Designing a nanobody against a putative pterin-4-alpha-carbinolamine dehydratase

How does a binder hold a surface that is partly loop and partly helix, with hydrophobic side chains scattered among amides and charges? It has to cover the greasy groups without stripping water from polar ones that get no partner in return. This is the problem posed by a site on a putative pterin-4-alpha-carbinolamine dehydratase from Gammaproteobacteria. Every structure and outcome here is a prediction, and none rests on a binding measurement.

Target sequence: MNMPTLQLTAEQLAQALDTLNKTKGGWSLQDDKLSKQYKFSDFQHAFGFMTICALYCEKVNHHPEWSNVYNRVNVQLTTHDAAGISDKDVALAQQMDDIFTMLAH

Starting nanobody: AVQLQASGGGFVQPGGSLRLSCAASGFTFSDYGMGWFRQAPGKEREFVSYINSIGVITYYADSVKGRFTISRDNSKNTVYLQMNSLRAEDTATYYCAKGLLPYGGLSSLDDFYWGQGTQVTVSS

Predicted starting complex, target first:
Amino acid sequence: MNMPTLQLTAEQLAQALDTLNKTKGGWSLQDDKLSKQYKFSDFQHAFGFMTICALYCEKVNHHPEWSNVYNRVNVQLTTHDAAGISDKDVALAQQMDDIFTMLAH
Amino acid sequence: AVQLQASGGGFVQPGGSLRLSCAASGFTFSDYGMGWFRQAPGKEREFVSYINSIGVITYYADSVKGRFTISRDNSKNTVYLQMNSLRAEDTATYYCAKGLLPYGGLSSLDDFYWGQGTQVTVSS
Repeated sequence: MNMPTLQLTAEQLAQALDTLNKTKGGWSLQDDKLSKQYKFSDFQHAFGFMTICALYCEKVNHHPEWSNVYNRVNVQLTTHDAAGISDKDVALAQQMDDIFTMLAH
Repeated sequence: AVQLQASGGGFVQPGGSLRLSCAASGFTFSDYGMGWFRQAPGKEREFVSYINSIGVITYYADSVKGRFTISRDNSKNTVYLQMNSLRAEDTATYYCAKGLLPYGGLSSLDDFYWGQGTQVTVSS
């Protein structure tokens, strides 16, 4: 049985943003997508971050709209079959923040 | 080792209520989504409800929507299932389950580690 992928209500989204930003910070809504920029000391760390994140993305079959320029990674999360932000986007945001923290140590 | 201890089952008449609890240990509880599954004799385990790691997002099987409420208390490492308006077809062993991946927007029944169950019997 597959669990449904549903767009978050406005209240759920506000609470999710509050929680994400209390721990690591930097999440906002841009173009109706959950958005954050990560900055690294060099390209190798930025690309390493994306590589490790990609393993998780493939495991959960959910992938960001993202780009990399030099030592920055711009991330936007949305769920197309929910026509908005879903639990999958919040889960991916949490995992990306953990991977970032792991690489900073 | 992951331990999930479900409790709160019992006998109840149709239309009654029960509250199940699941105490969790052996992992960082606040990093994982939690769920409830059930299995009646001779049937496959079926999904009942799920709550994400931060307690904001919930899902319910169609058969229990509006009657059951999942919640969690991350300070007590506990997930709950409030079951109202119980029916005979709700009779089953109820299992607490932990998502296999951190945070996880989980999409299938195979994505969970199951604990021990508690019996719920709804009968006149």

Numbering is sequential along each chain, with no antibody scheme. In the starting model, the target's N-terminal loop, from Met1 to Leu8, meets the binder's framework, CDR2 and CDR3. The same two CDRs reach the target's helices, including a stretch from Asp87 to Asp98. Each variant is built on and compared with the working design, the best so far, and every swap is in the binder.

1. Y59W in CDR2 and L106A in CDR3 together outperform the starting nanobody in silico. Tyr59 lies against the target's Pro4, Leu6 and Asp87, whereas Trp59 lies against Met3 and Asp87. Leu106 only grazes the target's Met3, while the smaller Ala106 settles against it. Better packing around this methionine is a plausible reason, though this comparison cannot divide the credit. Both swaps enter the working design.

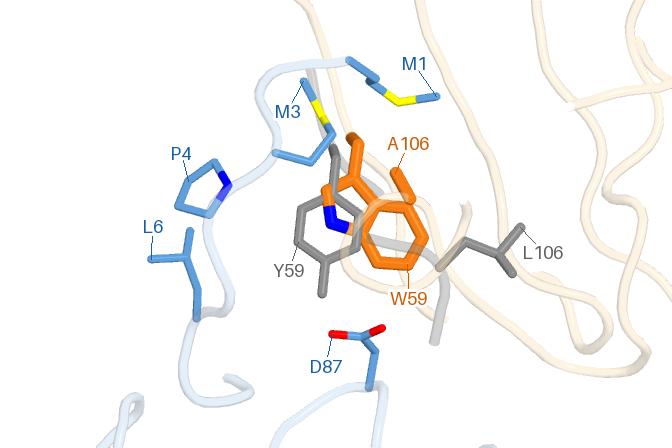
Y59W and L106A are shown near target Met3, Pro4, Leu6 and Asp87, with old side chains gray, new ones orange and target residues blue. Here and below, any dashes link polar atoms that lie close in one sampled model; the text counts only contacts that most of the models share.

2. With V56L and I57K in CDR2, the modelled interaction gets much weaker. Val56 normally touches the target's Gln12 and Gln15, and Ile57 touches its Leu8 and Asp87. The variant yields no reliable binding arrangement, so its contacts cannot be read. A charge beside the target's Leu8 may be costly, but either swap could contribute.

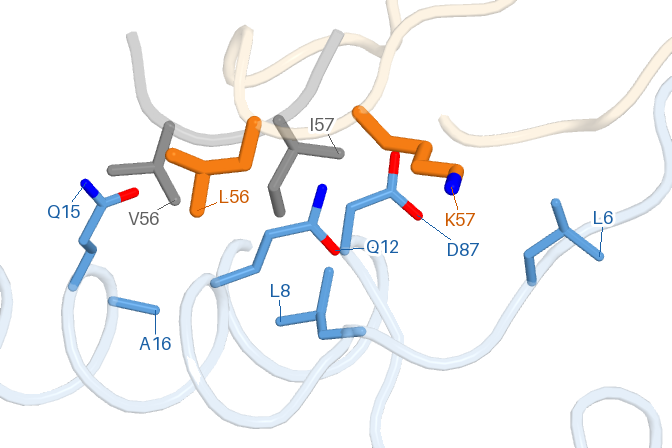
The V56L and I57K swaps are shown with target Leu8, Gln12, Gln15 and Asp87.

3. N52F, in CDR2, is expected to reduce affinity greatly. Asn52 has no consistent target contact in the current working design, yet with phenylalanine the complex cannot be modelled with confidence. The contacts do not explain this, although the ring may simply need more room than is available.

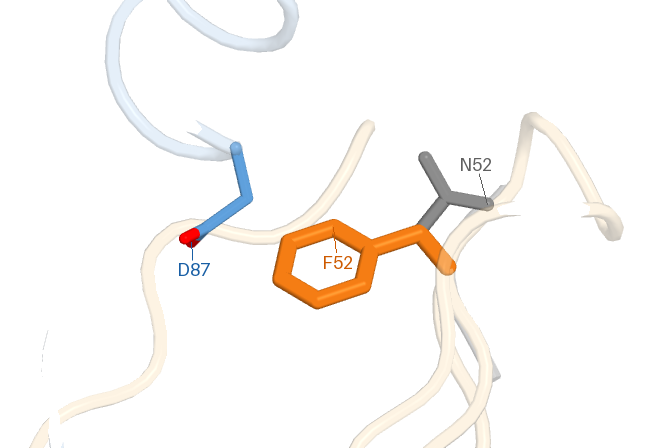
N52F is shown beside target Asp87.

4. Pairing the reversal W59Y with P102K in CDR3 underperforms in silico. Tyr59 keeps the tryptophan's contact with target Met3, adds Leu6, and hydrogen-bonds to Asp87 instead of packing against it. Lys102 preserves proline's backbone hydrogen bond to target Tyr56 and adds a salt bridge to Asp98. The new polar bonds may fail to repay the loss of the larger ring or of proline's rigidity.

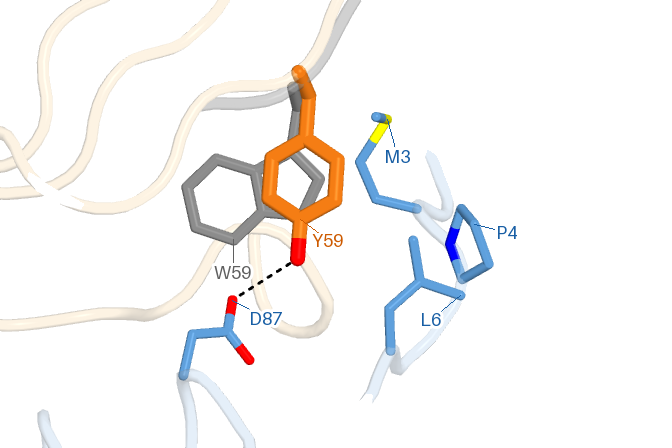
W59Y is shown with target Met3, Pro4, Leu6 and Asp87.

5. The swap I57F makes the modelled interaction weaker. Ile57 touches target Leu8 and Asp87, but Phe57 retains only Asp87, with which the binder's Trp59 loses contact. New hydrogen bonds, from binder Asn52 to target Asp87 and from the Val56 backbone to target Gln12, do not compensate. A branched aliphatic chain seems to suit Leu8 better than a flat ring does.

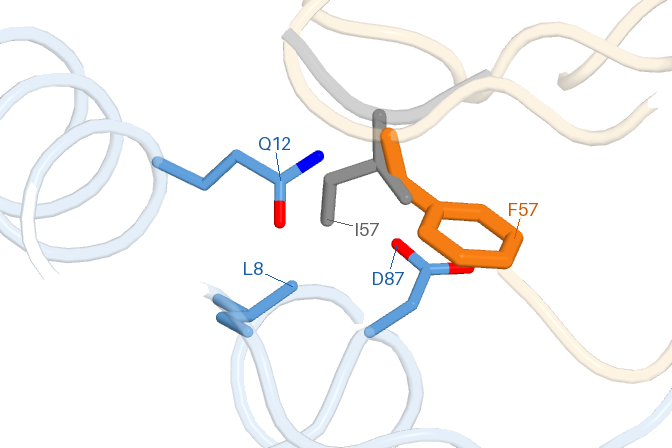
I57F is shown with target Leu8, Gln12 and Asp87.

6. G55A, in CDR2, is expected to enhance affinity. Gly55 has no lasting contact, whereas the added methyl meets target Gln15, and the nanobody shifts its position. Binder Phe37, Phe47 and Tyr50 gain contacts with target Met3, Pro4 and Leu6, respectively, and binder Asp31 moves away from the like charge of target Asp98. These gains apparently outweigh the loss of Phe47's contact with target Met1 and of binder Ser53's hydrogen bond to target Gln94. Ala55 joins the working design.

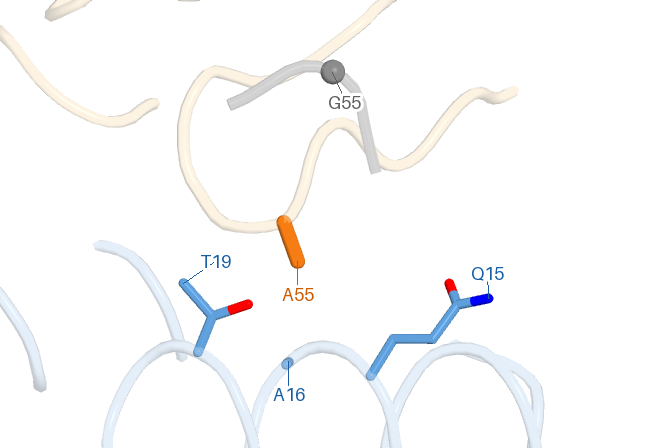
G55A is shown near target Gln15, Ala16 and Thr19, with the old binder laid onto the new pose.

7. Combining N52F with L101T in CDR3 underperforms by a wide margin in silico. In the shifted working design, Asn52 hydrogen-bonds to target Asp87; Phe52 instead presses against Asp87, Val90 and Ala91. Leu101 lies along target Lys59, while Thr101 touches Val60. The three aromatic contacts gained with Ala55 also disappear. The lost hydrogen bond is a likely cost, but this variant does not separate the swaps.

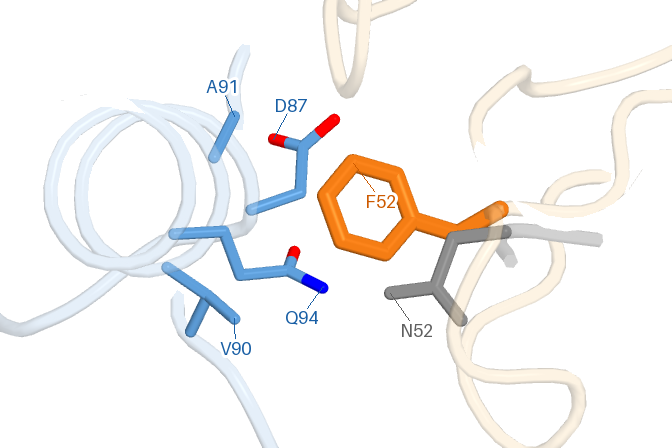
N52F is shown with target Asp87, Val90, Ala91 and Gln94.

8. L100K and L109E, both in CDR3, leave predicted affinity about the same. Neither leucine nor lysine at position 100 engages the target consistently. Glu109 keeps leucine's packing and backbone hydrogen bond with target Met1, losing only Asn2, and binder Phe37 gains a contact with Met1. A bond between backbones needs no particular side chain, which may explain the tolerance. Neither swap is carried forward.

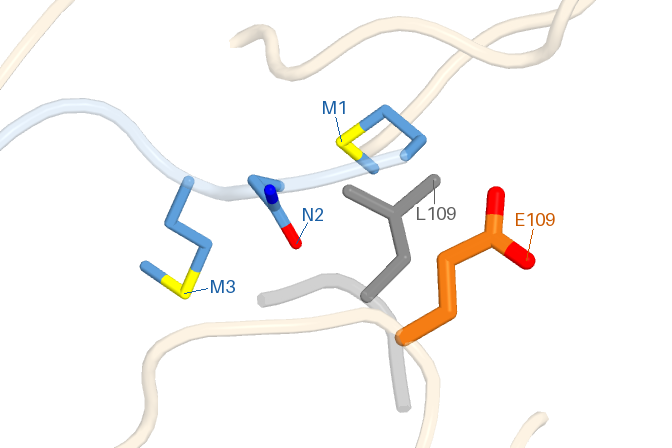
L109E is shown beside target Met1, Asn2 and Met3.

9. When N52F is made alone on the Ala55 working design, the modelled interaction gets far weaker. The ring again trades the hydrogen bond to target Asp87 for packing against Asp87, Val90 and Ala91. Binder Trp59 loses its hold on target Gln7 and Leu8, and binder Tyr50 loses Leu6. This swap is thus harmful by itself, probably because it covers a carboxylate without offering a donor and disturbs its neighbours.

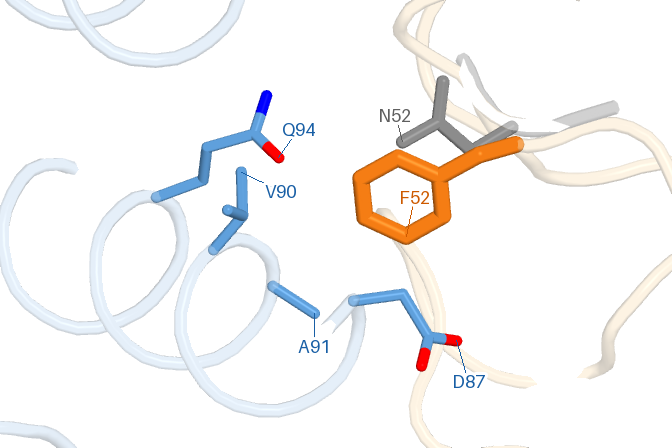
The single swap N52F is shown among target Asp87, Val90, Ala91 and Gln94.

10. I57V underperforms the working design in silico. Ile57 now spans target Leu8 and Gln12, while valine, one carbon smaller, reaches only Gln12. Binder Ala55 gains a contact with target Ala16, but not enough to compensate. As with phenylalanine, the setback accompanies the loss of Leu8, suggesting that this hydrophobic contact matters.

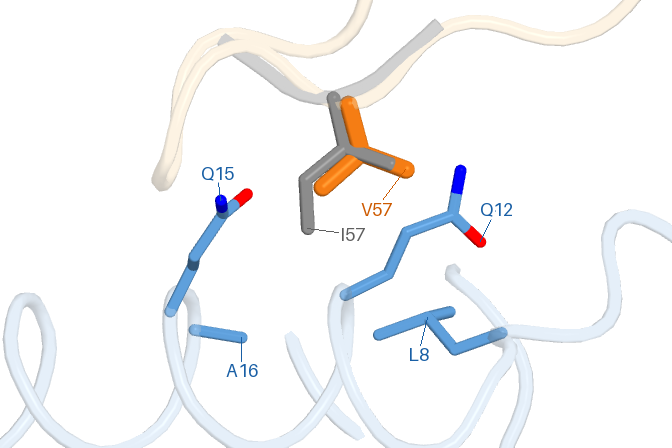
I57V is shown with target Leu8, Gln12, Gln15 and Ala16.

11. The CDR2 swap I54T is expected to reduce affinity sharply. Ile54 nestles among target Thr19, Val90 and Gln94, bridging two helical segments. With threonine, no trustworthy placement of the binder emerges. Both side chains are beta-branched, so the position probably depends on isoleucine's greater size and nonpolar surface.

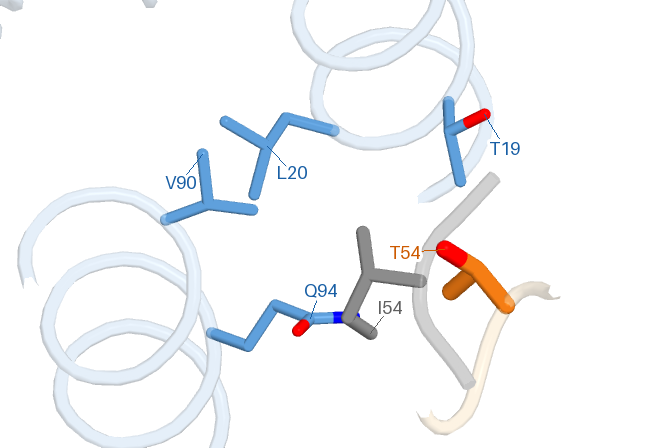
I54T is shown with target Thr19, Leu20, Val90 and Gln94.

12. With G105M in CDR3, the modelled interaction becomes much weaker. Gly105 hydrogen-bonds through its backbone to target Asp87, whereas Met105 rests on Val60 and Lys88. The nanobody moves, and its Phe37, Phe47 and Tyr50 let go of target Met3, Pro4 and Leu6. A long side chain here seems incompatible with the close backbone approach that glycine allows.

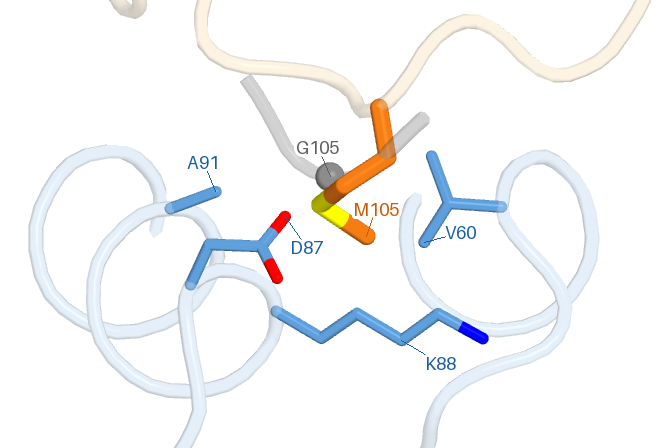
G105M is shown with target Val60, Asp87, Lys88 and Ala91.

13. A variant carrying A55Y in CDR2 and S107E in CDR3 underperforms heavily in silico. Tyr55 exchanges alanine's contact with target Gln15 for Ala16, Thr19, Leu20 and Val90, plus a hydrogen bond to Gln94. Glu107 forms a salt bridge with target Lys88 but lacks serine's backbone bond to Met3. Binder Ile54 also loses target Val90. Either swap may displace something more valuable than it adds, so a longer list of contacts is no guarantee of improvement.

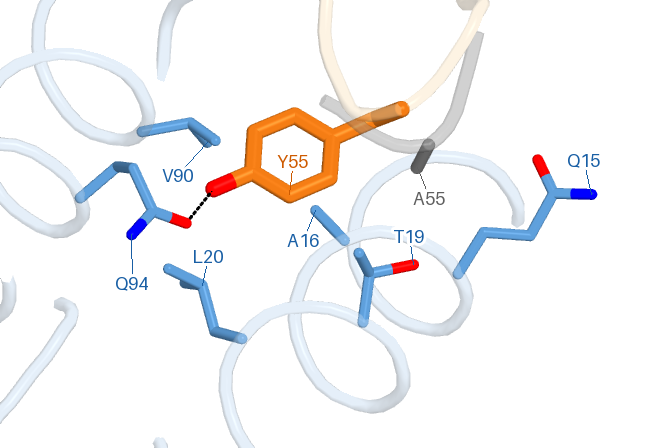
A55Y is shown with target Gln15, Ala16, Thr19, Leu20, Val90 and Gln94.

14. F112R, in CDR3, is expected to cause a large drop in affinity. Phe112 lies against target Met3, while arginine finds no stable partner on the target. The binder shifts, giving up the aromatic contacts gained with Ala55 and bringing its Asp31 back near target Asp98. Methionine packs well against aromatic rings, and Phe112 may help hold that whole cluster in place.

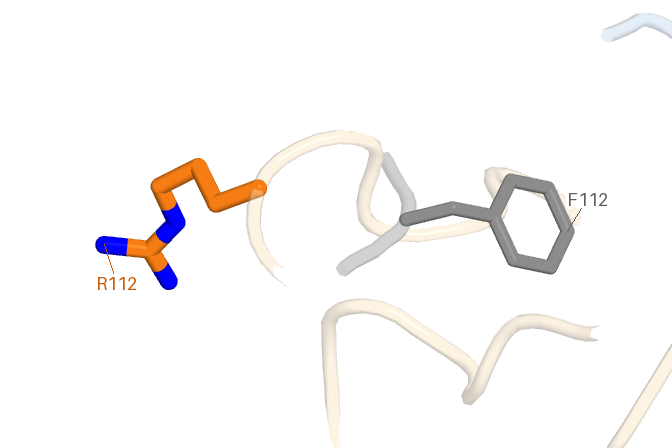
F112R is shown with the old binder laid onto the new pose and no target residue close enough to draw.

15. The reversal W59Y, now on its own, makes the modelled interaction far weaker. In the working design, Trp59 covers target Leu6, Leu8 and Asp87 and hydrogen-bonds to the backbone of Gln7. Tyr59 keeps only Leu6 and Asp87, and the aromatic contacts gained with Ala55 vanish again. This isolates the value of tryptophan, whose indole apparently supplies both breadth and a well-placed NH donor.

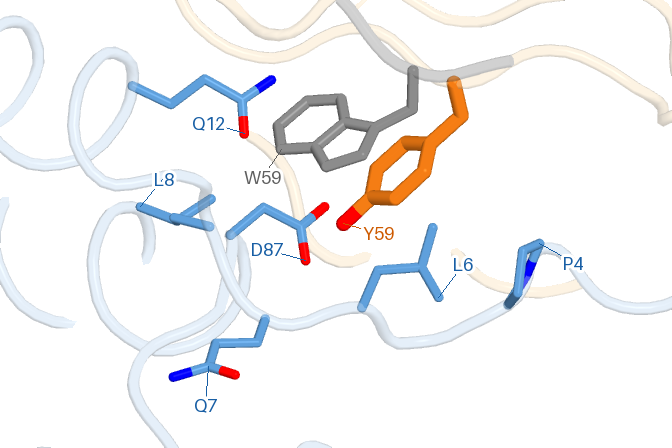
W59Y is shown with target Leu6, Gln7, Leu8 and Asp87.

16. In CDR3, Y103R underperforms in silico. Tyr103 lies along target Ala91, Gln94, Gln95 and Asp98 and hydrogen-bonds to Asp98. Arginine makes a salt bridge to that aspartate but packs only against Ala91 and Gln94. Binder Phe37 and Leu109 also lose their packing on target Met3 and Met1. An exposed charge pair may be worth less than a ring that both covers the helix and bonds to it.

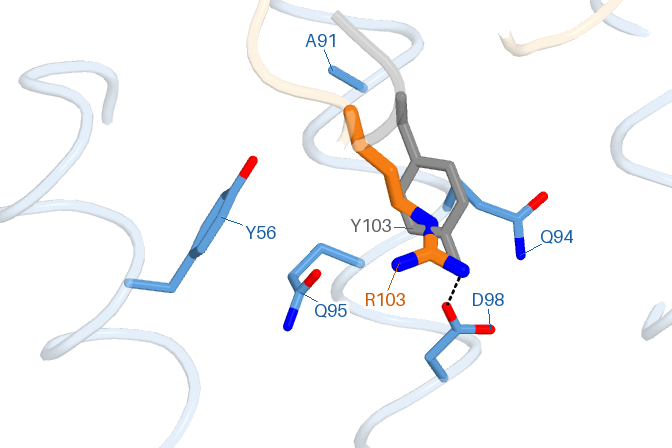
Y103R is shown with target Ala91, Gln94, Gln95 and Asp98.

17. Making the reversals A55G and W59Y together is expected to reduce affinity greatly. Gly55 loses target Gln15, and Tyr59 sits on target Met3 and Pro4, abandoning all of tryptophan's partners. The binder shifts, and the contacts that its Phe37, Phe47 and Tyr50 gained with Ala55 are lost. This agrees with the single swaps at both positions.

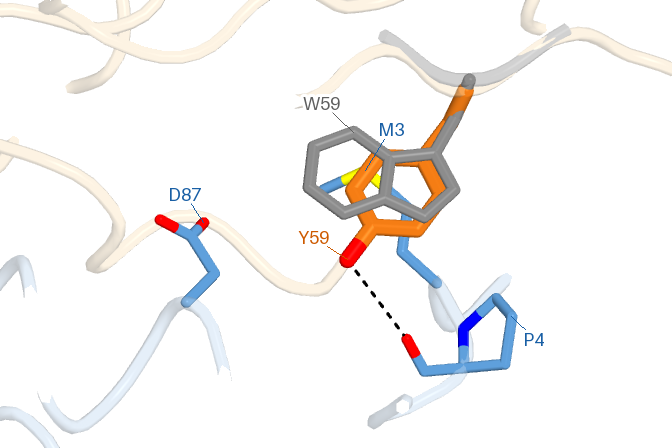
W59Y is shown near target Met3, Pro4 and Asp87, with the old binder laid onto the new pose.

18. With F29V in CDR1 and V56G in CDR2, the modelled interaction gets stronger. Neither position has a persistent target contact before or after, but binder Ile54 now also reaches target Leu20. Glycine might let CDR2 settle differently, or valine might alter packing within the nanobody. The effect appears indirect and cannot be assigned to either swap. Both enter the working design.

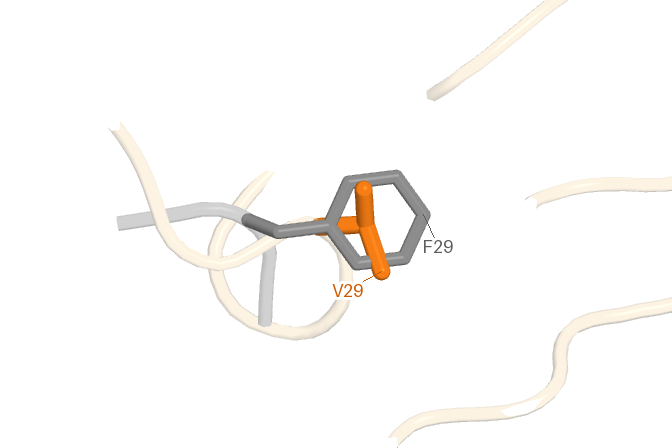
F29V is shown with no target residue near enough to draw.

19. I57K by itself underperforms severely in silico. Isoleucine touches target Leu8 and Gln12; lysine keeps Gln12 but leaves Leu8 to pack against and hydrogen-bond with Gln15. Binder Ile54 loses target Leu20, and binder Ala55 loses Gln15. As with phenylalanine and valine, leaving Leu8 is a likely cost, here perhaps compounded by disturbed neighbours.

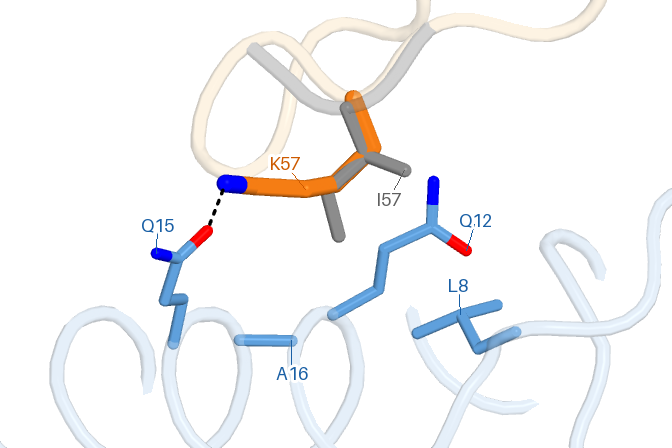
I57K is shown with target Leu8, Gln12, Gln15 and Ala16.

The best design overall is variant 18, which carries F29V, G55A, V56G, Y59W and L106A. It far outperforms the starting nanobody in silico, and its interface is predicted with confidence.

Final sequence: AVQLQASGGGFVQPGGSLRLSCAASGFTVSDYGMGWFRQAPGKEREFVSYINSIAGITWYADSVKGRFTISRDNSKNTVYLQMNSLRAEDTATYYCAKGLLPYGGASSLDDFYWGQGTQVTVSS

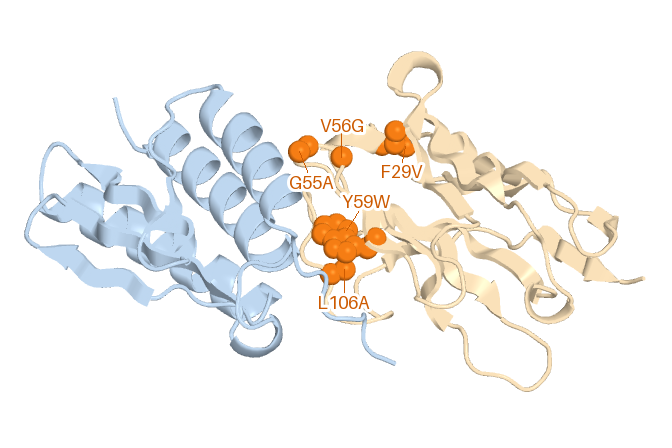
The final complex is shown with the target pale blue, the binder pale orange and the side chains that differ from the start as orange spheres.

Along the target's N-terminal loop, the predictions favor an aromatic surface. Binder Phe37, Phe47, Tyr50 and Phe112 gather around target Met3, while binder Trp59 covers Leu6 and Leu8 and bonds to the Gln7 backbone. Binder positions 107 and 109 add backbone hydrogen bonds to this loop, and 109 appears to tolerate a different side chain.

Against the helices, they favor isoleucine at binder position 54, between target Thr19, Leu20 and Val90, and at 57, spanning target Leu8 and Gln12. Alanine suits position 55, and tyrosine suits 103. Target Asp87 is best served by small hydrogen-bonding partners, the binder's Asn52 and the backbone of Gly105. Binder Val29, Gly56 and Ala106 are supported only as members of paired swaps.

The predictions disfavor bulk at binder positions 52 and 105, a smaller polar residue at 54, and positive charge at 57, 103 or 112. Every variant that adds a salt bridge fares worse, so the models favor preserving close hydrophobic fit and backbone hydrogen bonds over pairing with the target's charges.